The starting design is a 113-residue nanobody set against a bacterial Cox17-like copper metallochaperone from Xanthomonadales. All structures and binding effects here are computed estimates that await experimental confirmation.

Target sequence: MNVALLRGLAVALSLMAGTEVHAAGRLTVEDAWIRAAPPGAMMLAGYMVLGNAGDAPVVLAAADSDAFGEVSMHRTVEEHGVARMRPLERVSVAPGQRVVFAPGGMHLMLMQPKRALHAGDRVTIRLMQTDGAATPVEFAVR

Starting nanobody: QVQLQESGGGLVQAGGSLRLSCAASGNTRIIVVMGWYRQAPGKEREFVAAITDDGTTNYADSVKGRFTISRDNAKNTVYLQMNSLKPEDTAVYYCASNFGEYWGQGTQVTVSS

Computed backbone of the complex, before any changes:
Amino acid sequence: MNVALLRGLAVALSLMAGTEVHAAGRLTVEDAWIRAAPPGAMMLAGYMVLGNAGDAPVVLAAADSDAFGEVSMHRTVEEHGVARMRPLERVSVAPGQRVVFAPGGMHLMLMQPKRALHAGDRVTIRLMQTDGAATPVEFAVR
Amino acid sequence: QVQLQESGGGLVQAGGSLRLSCAASGNTRIIVVMGWYRQAPGKEREFVAAITDDGTTNYADSVKGRFTISRDNAKNTVYLQMNSLKPEDTAVYYCASNFGEYWGQGTQVTVSS
Repeated sequence: MNVALLRGLAVALSLMAGTEVHAAGRLTVEDAWIRAAPPGAMMLAGYMVLGNAGDAPVVLAAADSDAFGEVSMHRTVEEHGVARMRPLERVSVAPGQRVVFAPGGMHLMLMQPKRALHAGDRVTIRLMQTDGAATPVEFAVR
Repeated sequence: QVQLQESGGGLVQAGGSLRLSCAASGNTRIIVVMGWYRQAPGKEREFVAAITDDGTTNYADSVKGRFTISRDNAKNTVYLQMNSLKPEDTAVYYCASNFGEYWGQGTQVTVSS
């Protein structure tokens, strides 16, 4: 009785045509969090660990979020014995590299929050690459 | 490690002025933002004012035009000049640095009518 069911399954292996083998970056993000701040704070800080599971550099050029008026990347540097915040126009992540945003180093500056953010809240921030790719990332408020 | 110590709180009549100070000690070379927050009894702690390493200032709407934040880099000290004080300004005032990473223990400000 009826072996006709098995004939339809033999057609499943189509060539995945059109894939050029070329170097491509693949952004990964872990440990994404925002430091909670009291209501009315005009700027908050966000942190994360960036990685690249691909074969070519990933270059971040911007970030945004519906939860903030502006999101930018900064680093803390020491100049003449004094800490300064300097904007990061771009952040490059080489294949296999980890780039850490952490207190005292690099951070997302999160300006003009559109609502109060309390510990336990989740916020989506989009990380935008120079090639036009955008990666939505869930940040935990801590 | 950064330690923050507030001073200058007290009792003042409405319409009066106080100047709060926040002295930072320890690894002050990592401080890029200093700010003031306050907490009235039974309420959430709220933002008052902040000053960044480049001198840019921000204020809560409720204190704009009455309060002024400033810093003295040589002393690692931030000030909050509070003028035209109102009973609604009664709170414990906290100094904080670097987006809330470090906090002082607070100083009481009481404004009587």

Numbering runs sequentially along each chain, without an antibody scheme, and residues are the binder's unless assigned to the target. Framework residues Tyr37, Glu44, Arg45, Phe47 and Trp103 cradle the target's Pro38–Met42 loop. In CDR1, Arg29 meets target Glu78, while Val32 and Val33 rest against target Met85. In CDR2, Thr52 and Asn58 touch target methionines, and Asp53 hydrogen-bonds to target Arg84 and Met85. From CDR3, Phe99 lies across target Met43, Leu44, Ala45, His107 and Met109.

If Ile30→Leu, Val32→Ala and Glu101→Arg are introduced, predicted binding weakens sharply. Val32 ordinarily touches target Thr76, Ala83, Arg84 and Met85, a surface alanine may be too short to cover. The variant cannot be placed reliably, however, so the cause is uncertain. The starting design remains the current lead.

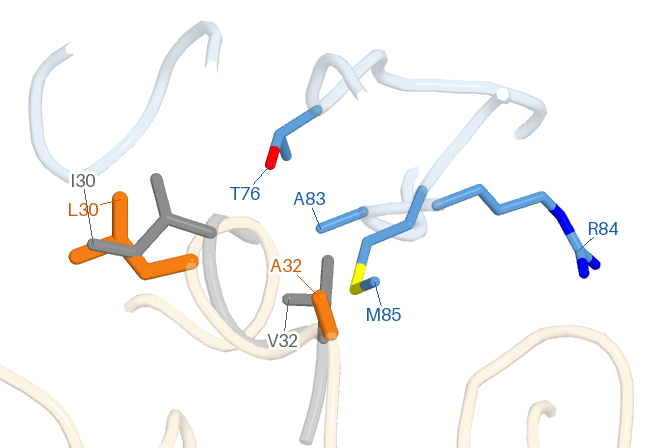
Val32→Ala and Ile30→Leu near target Thr76, Ala83, Arg84 and Met85, with old side chains gray, new ones orange and target residues blue. These views use one predicted model apiece and draw its polar contacts as dashes; the discussion ignores those that don't recur across predictions.

Together, Ile31→Asp, Asp53→Glu and Phe99→Tyr destabilize the modelled complex. Glu53 gains a salt bridge to target Arg84, and Tyr99 a hydrogen bond to target His107. But Tyr99 loses target Met109, Val33 leaves target Met85, and Asp31 finds no lasting partner. The new polar bonds may not repay the lost packing.

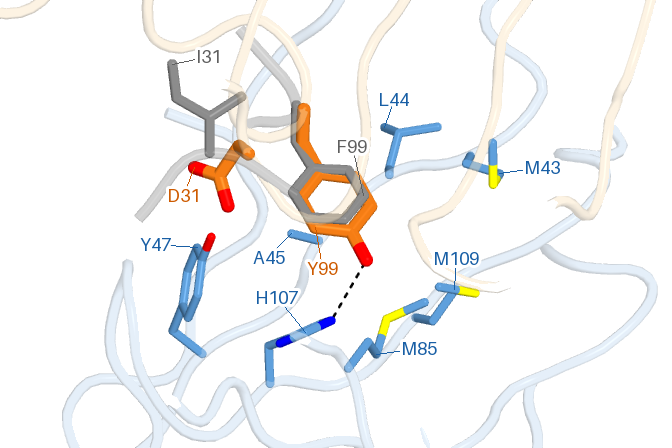
Phe99→Tyr and Ile31→Asp, with target Met43, Met85, His107 and Met109.

All told, the Val33→Pro variant is predicted to bind more strongly. Proline keeps valine's contact with target Met85 and adds target Met43. Its ring plausibly suits these nonpolar side chains, and may also steady the backbone. Elsewhere, Asn73 picks up target Val82 while Phe99 loses target Met109. This becomes the current lead.

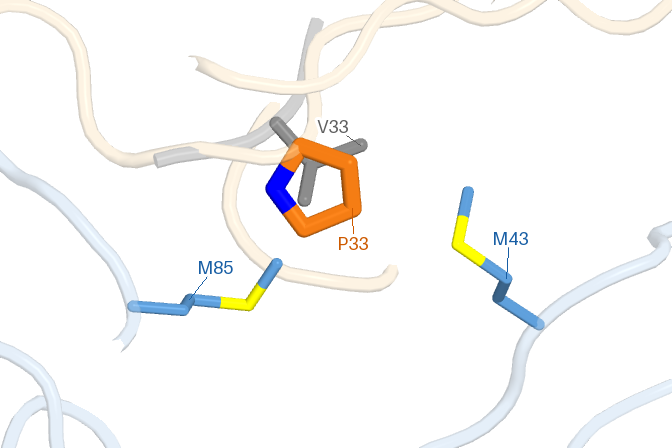
Val33→Pro beside target Met43 and Met85.

The binder is changed by Asp53→Gln, Gly100→Leu and Glu101→Arg, and computed binding suffers. Gln53 keeps the hydrogen bond to the backbone of target Met85 but lets go of target Arg84. Leu100 reaches target Ala37, while Arg101 meets target Pro103 and the like-charged target Arg35. Losing the Arg84 contact may matter, but the three effects cannot be separated.

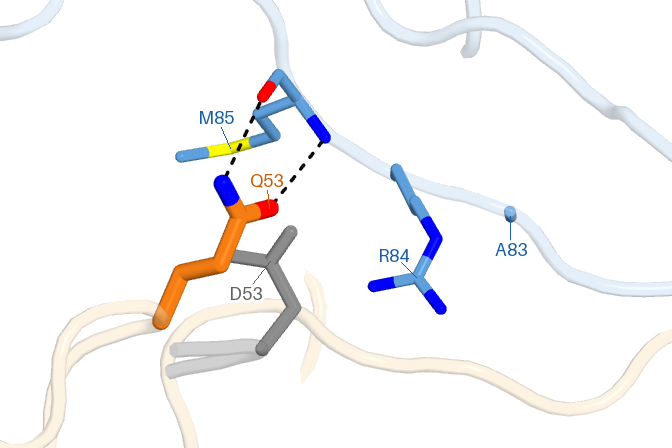
Asp53→Gln beside target Ala83, Arg84 and Met85.

From what the model says, Ile31→Thr likely diminishes binding greatly. Isoleucine rests against target Ala83, whereas the smaller, more polar threonine only grazes target Ala83 and Arg84. Asn73 also loses target Val82. These modest changes do not explain so large a drop.

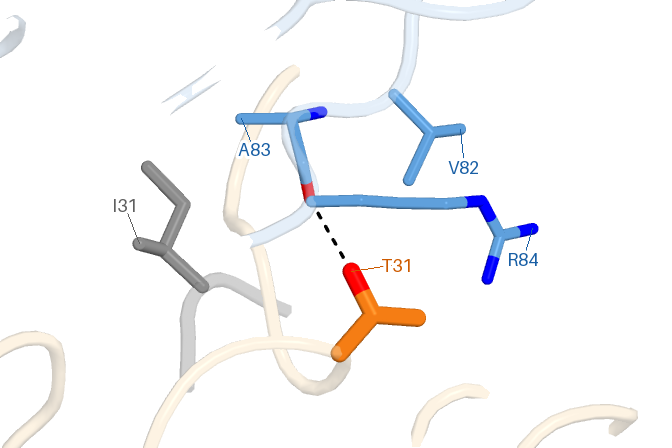
Ile31→Thr near target Val82, Ala83 and Arg84, with the old binder overlaid on the new pose.

If Ile31→Leu, Asp53→Tyr and Gly100→Asp are introduced, binding is expected to weaken severely. No dependable arrangement emerges in which to inspect new contacts. One possibility is that a bulky ring at position 53 disrupts the hydrogen bonds to target Arg84 and Met85.

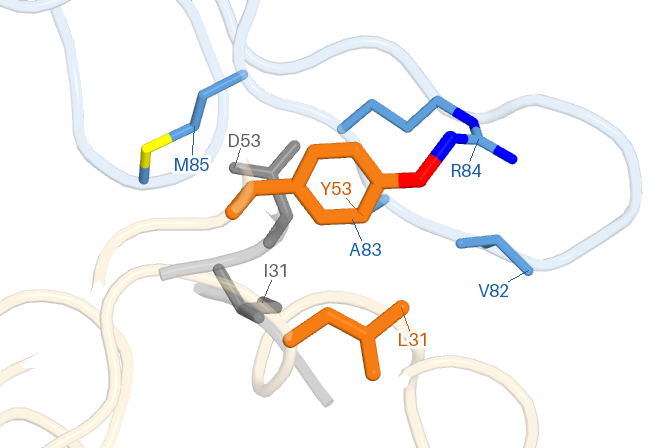
Asp53→Tyr and Ile31→Leu, with target Val82 through Met85.

Phe99→Gly, on its own, greatly destabilizes the predicted complex. In the current lead, the ring covers target Met43, Leu44, Ala45, Met85 and His107. Glycine offers this largely nonpolar patch no side chain, and the binder's position becomes uncertain, suggesting that Phe99 is an anchor.

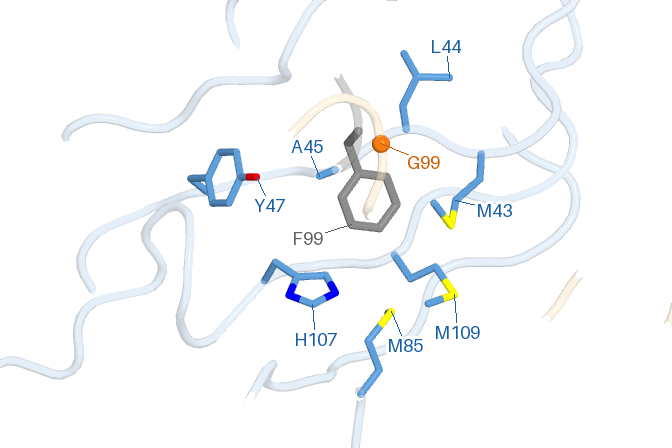
Phe99→Gly, with target Met43, Leu44, Ala45, Met85 and His107.

All told, the variant with Thr52→Val, Phe99→Trp and Glu101→Trp binds far more weakly in the model. The original residues touch target Met43, the nonpolar patch and target Arg35, respectively; their replacements cannot be located with confidence. Tryptophan may be too large for the patch, though either accompanying substitution could be responsible.

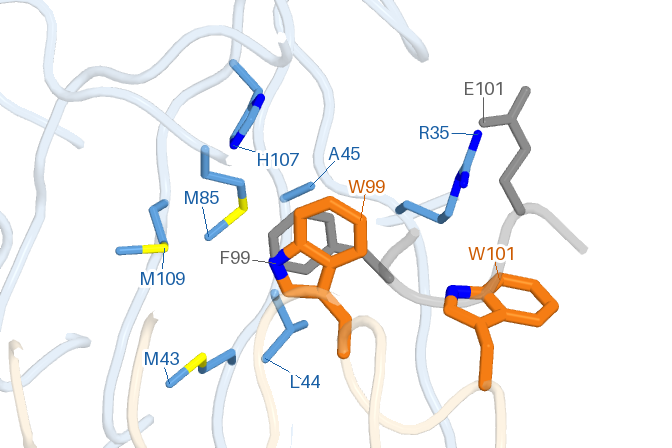
Phe99→Trp and Glu101→Trp, with target Arg35, Met43, Met85 and His107.

The binder is changed by Asp53→Tyr alone, and a large predicted impairment follows. Tyrosine lies against target Val82 and Arg84, but the hydrogen bonds to target Arg84 and Met85 disappear, as does Asn73's contact with target Val82. This target strand appears to prefer a compact hydrogen-bonding partner to an aromatic surface.

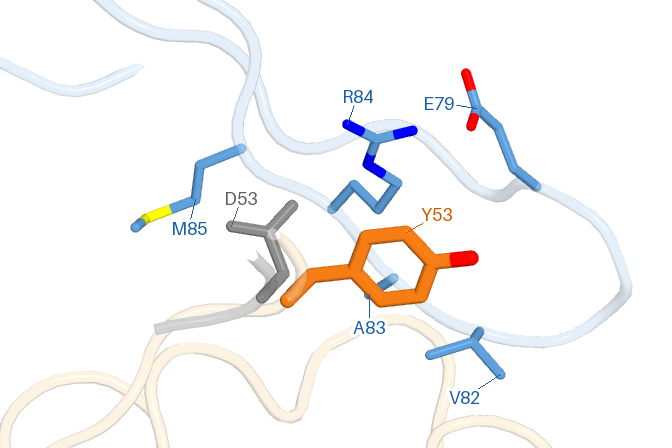
Asp53→Tyr beside target Val82, Arg84 and Met85.

According to the model, Arg29→Asn, Thr52→Tyr and Phe99→Tyr likely reduce binding steeply. All three positions keep their partners, and Tyr99 adds a hydrogen bond to target His107, so the contacts leave the loss unexplained. Tyr99 has now appeared in two weaker variants, though never alone.

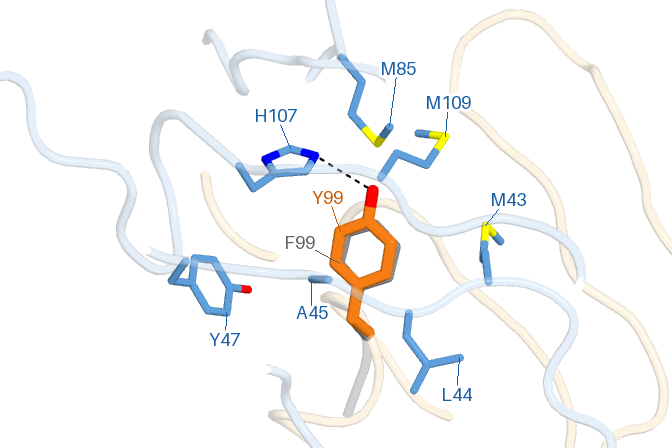
Phe99→Tyr among target Met43, Leu44, Ala45, Met85 and His107.

If Val32→Ile, Asn98→Asp and Glu101→Arg are introduced, predicted binding improves. The larger Ile32 keeps target Arg84 and adds target Ala83. Asp98, like asparagine, only skims the surface. Arg101 gains target Pro103 while staying against target Arg35, so added packing may outweigh the repulsion between the arginines. Arg101 also appears in two weaker variants, and credit belongs to the combination. All three substitutions join Pro33 in the current lead.

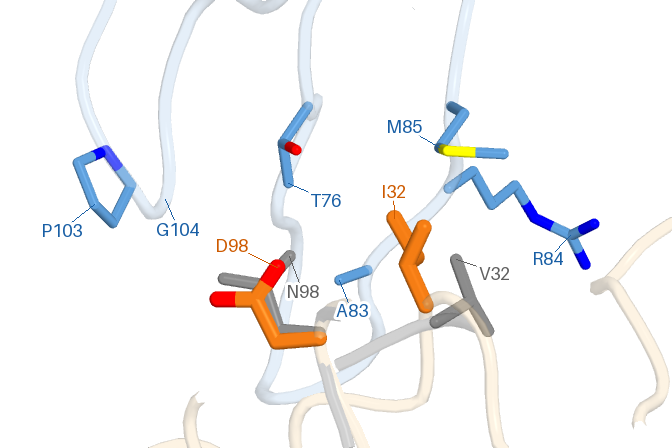
Val32→Ile and Asn98→Asp, with target Ala83, Arg84, Pro103 and Gly104.

Together, Ile31→Gly, Ile32→Trp and Asn58→Phe stabilize the computed complex. Trp32 trades target Arg84 for target Met85 and hydrogen-bonds to the backbone of target Ala83. Where Asn58 touches only target Met42, Phe58 also reaches target Met43 and Met111. Thr52 and Asp53 settle against target Met85 too. Flexible, sulfur-bearing methionines fit well against aromatic rings, which may explain the gain. Gly31 has no stable contact, but by this stage Ile31 only brushes target Ala83, so little seems to be sacrificed. This variant becomes the current lead.

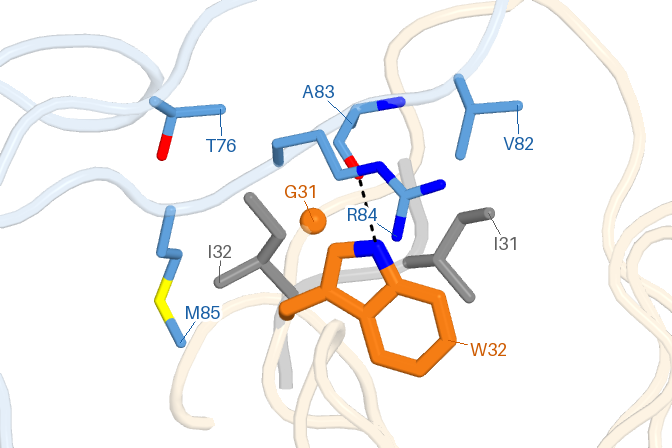
Ile32→Trp and Ile31→Gly, with target Thr76, Ala83, Arg84 and Met85.

The Arg101→Gly variant is predicted to bind more weakly. Glycine removes the like-charge pairing with target Arg35, but also gives up the packing against it and target Pro103. Further off, Arg29 loses target Glu78 and Glu44 loses target Pro39. Arginine's long side chain seems to contribute more than its charge costs.

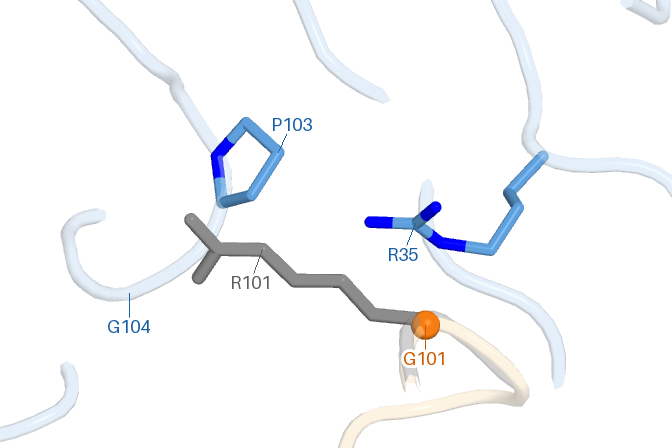
Arg101→Gly beside target Arg35, Pro103 and Gly104.

The binder is changed by Arg29→Glu, Asp53→Glu and Arg101→Pro, and modelled binding is severely impaired. With no trustworthy placement, explanations are tentative. Glu29 could repel target Glu78, Glu53 may fit less well against target Met85, and Pro101 may distort CDR3 while forfeiting arginine's contacts.

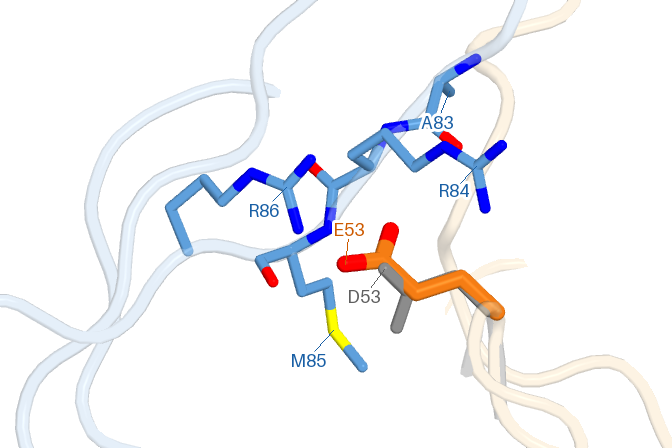
Asp53→Glu near target Arg84, Met85 and Arg86, with the variant overlaid on the earlier design's pose.

From what the model says, Pro33→Val, Phe58→Asn and Arg101→Glu likely diminish binding greatly. Each restores a starting residue. Val33 scarcely reaches target Met43, Asn58 loses target Met43 and Met111, and Glu101 loses target Pro103. Trp32's hydrogen bond also disappears. Placing an opposite charge beside target Arg35 apparently cannot make up for these losses.

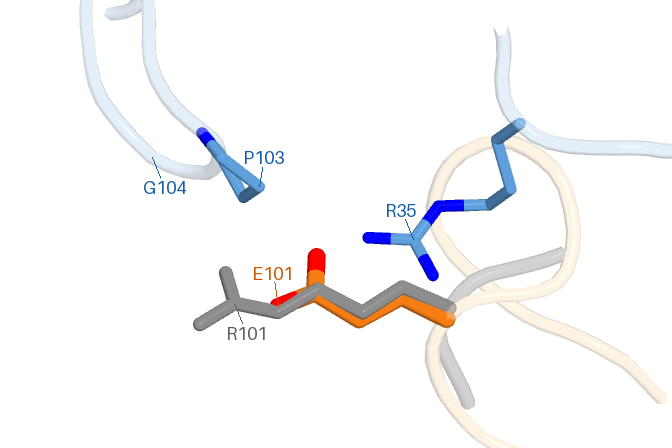
Arg101→Glu beside target Arg35, Pro103 and Gly104.

The best design overall carries Ile31→Gly, Val32→Trp, Val33→Pro, Asn58→Phe, Asn98→Asp and Glu101→Arg. It is predicted to bind far more strongly than the starting nanobody, through a confidently modelled interface.

Final sequence: QVQLQESGGGLVQAGGSLRLSCAASGNTRIGWPMGWYRQAPGKEREFVAAITDDGTTFYADSVKGRFTISRDNAKNTVYLQMNSLKPEDTAVYYCASDFGRYWGQGTQVTVSS

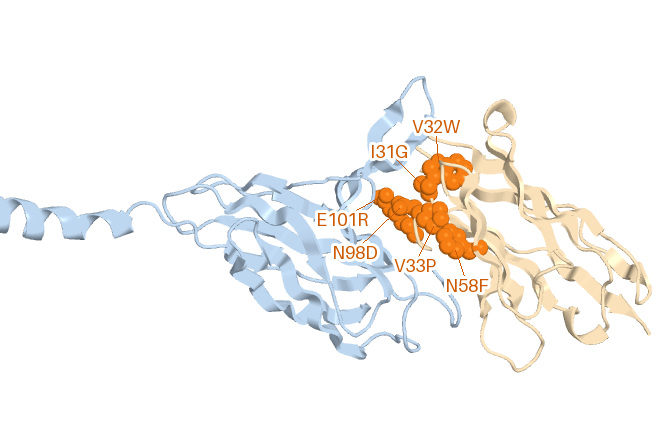
The whole final complex, with the target pale blue, the binder pale orange and side chains that differ from the start as orange spheres.

For this target, the predictions favor covering the methionine-rich surface with nonpolar rings: Phe99 on the patch around target Leu44, Pro33 against target Met43, Phe58 across target Met42, Met43 and Met111, and Trp32 against target Ala83 and Met85. Single substitutions support Phe99 and Pro33, whereas Phe58 and Trp32 are supported only in combination. The favored design also keeps the framework around the target's Pro38 loop, a compact Asp53 hydrogen-bonded to the target backbone, and a long Arg101 reaching target Pro103.

The predictions argue against glycine at binder positions 99 or 101, tyrosine at 53 and threonine at 31, and more tentatively against enlarging Phe99 or lengthening Asp53. Across these variants, an added hydrogen bond or charge pair is a less dependable guide to predicted binding than close, well-matched packing.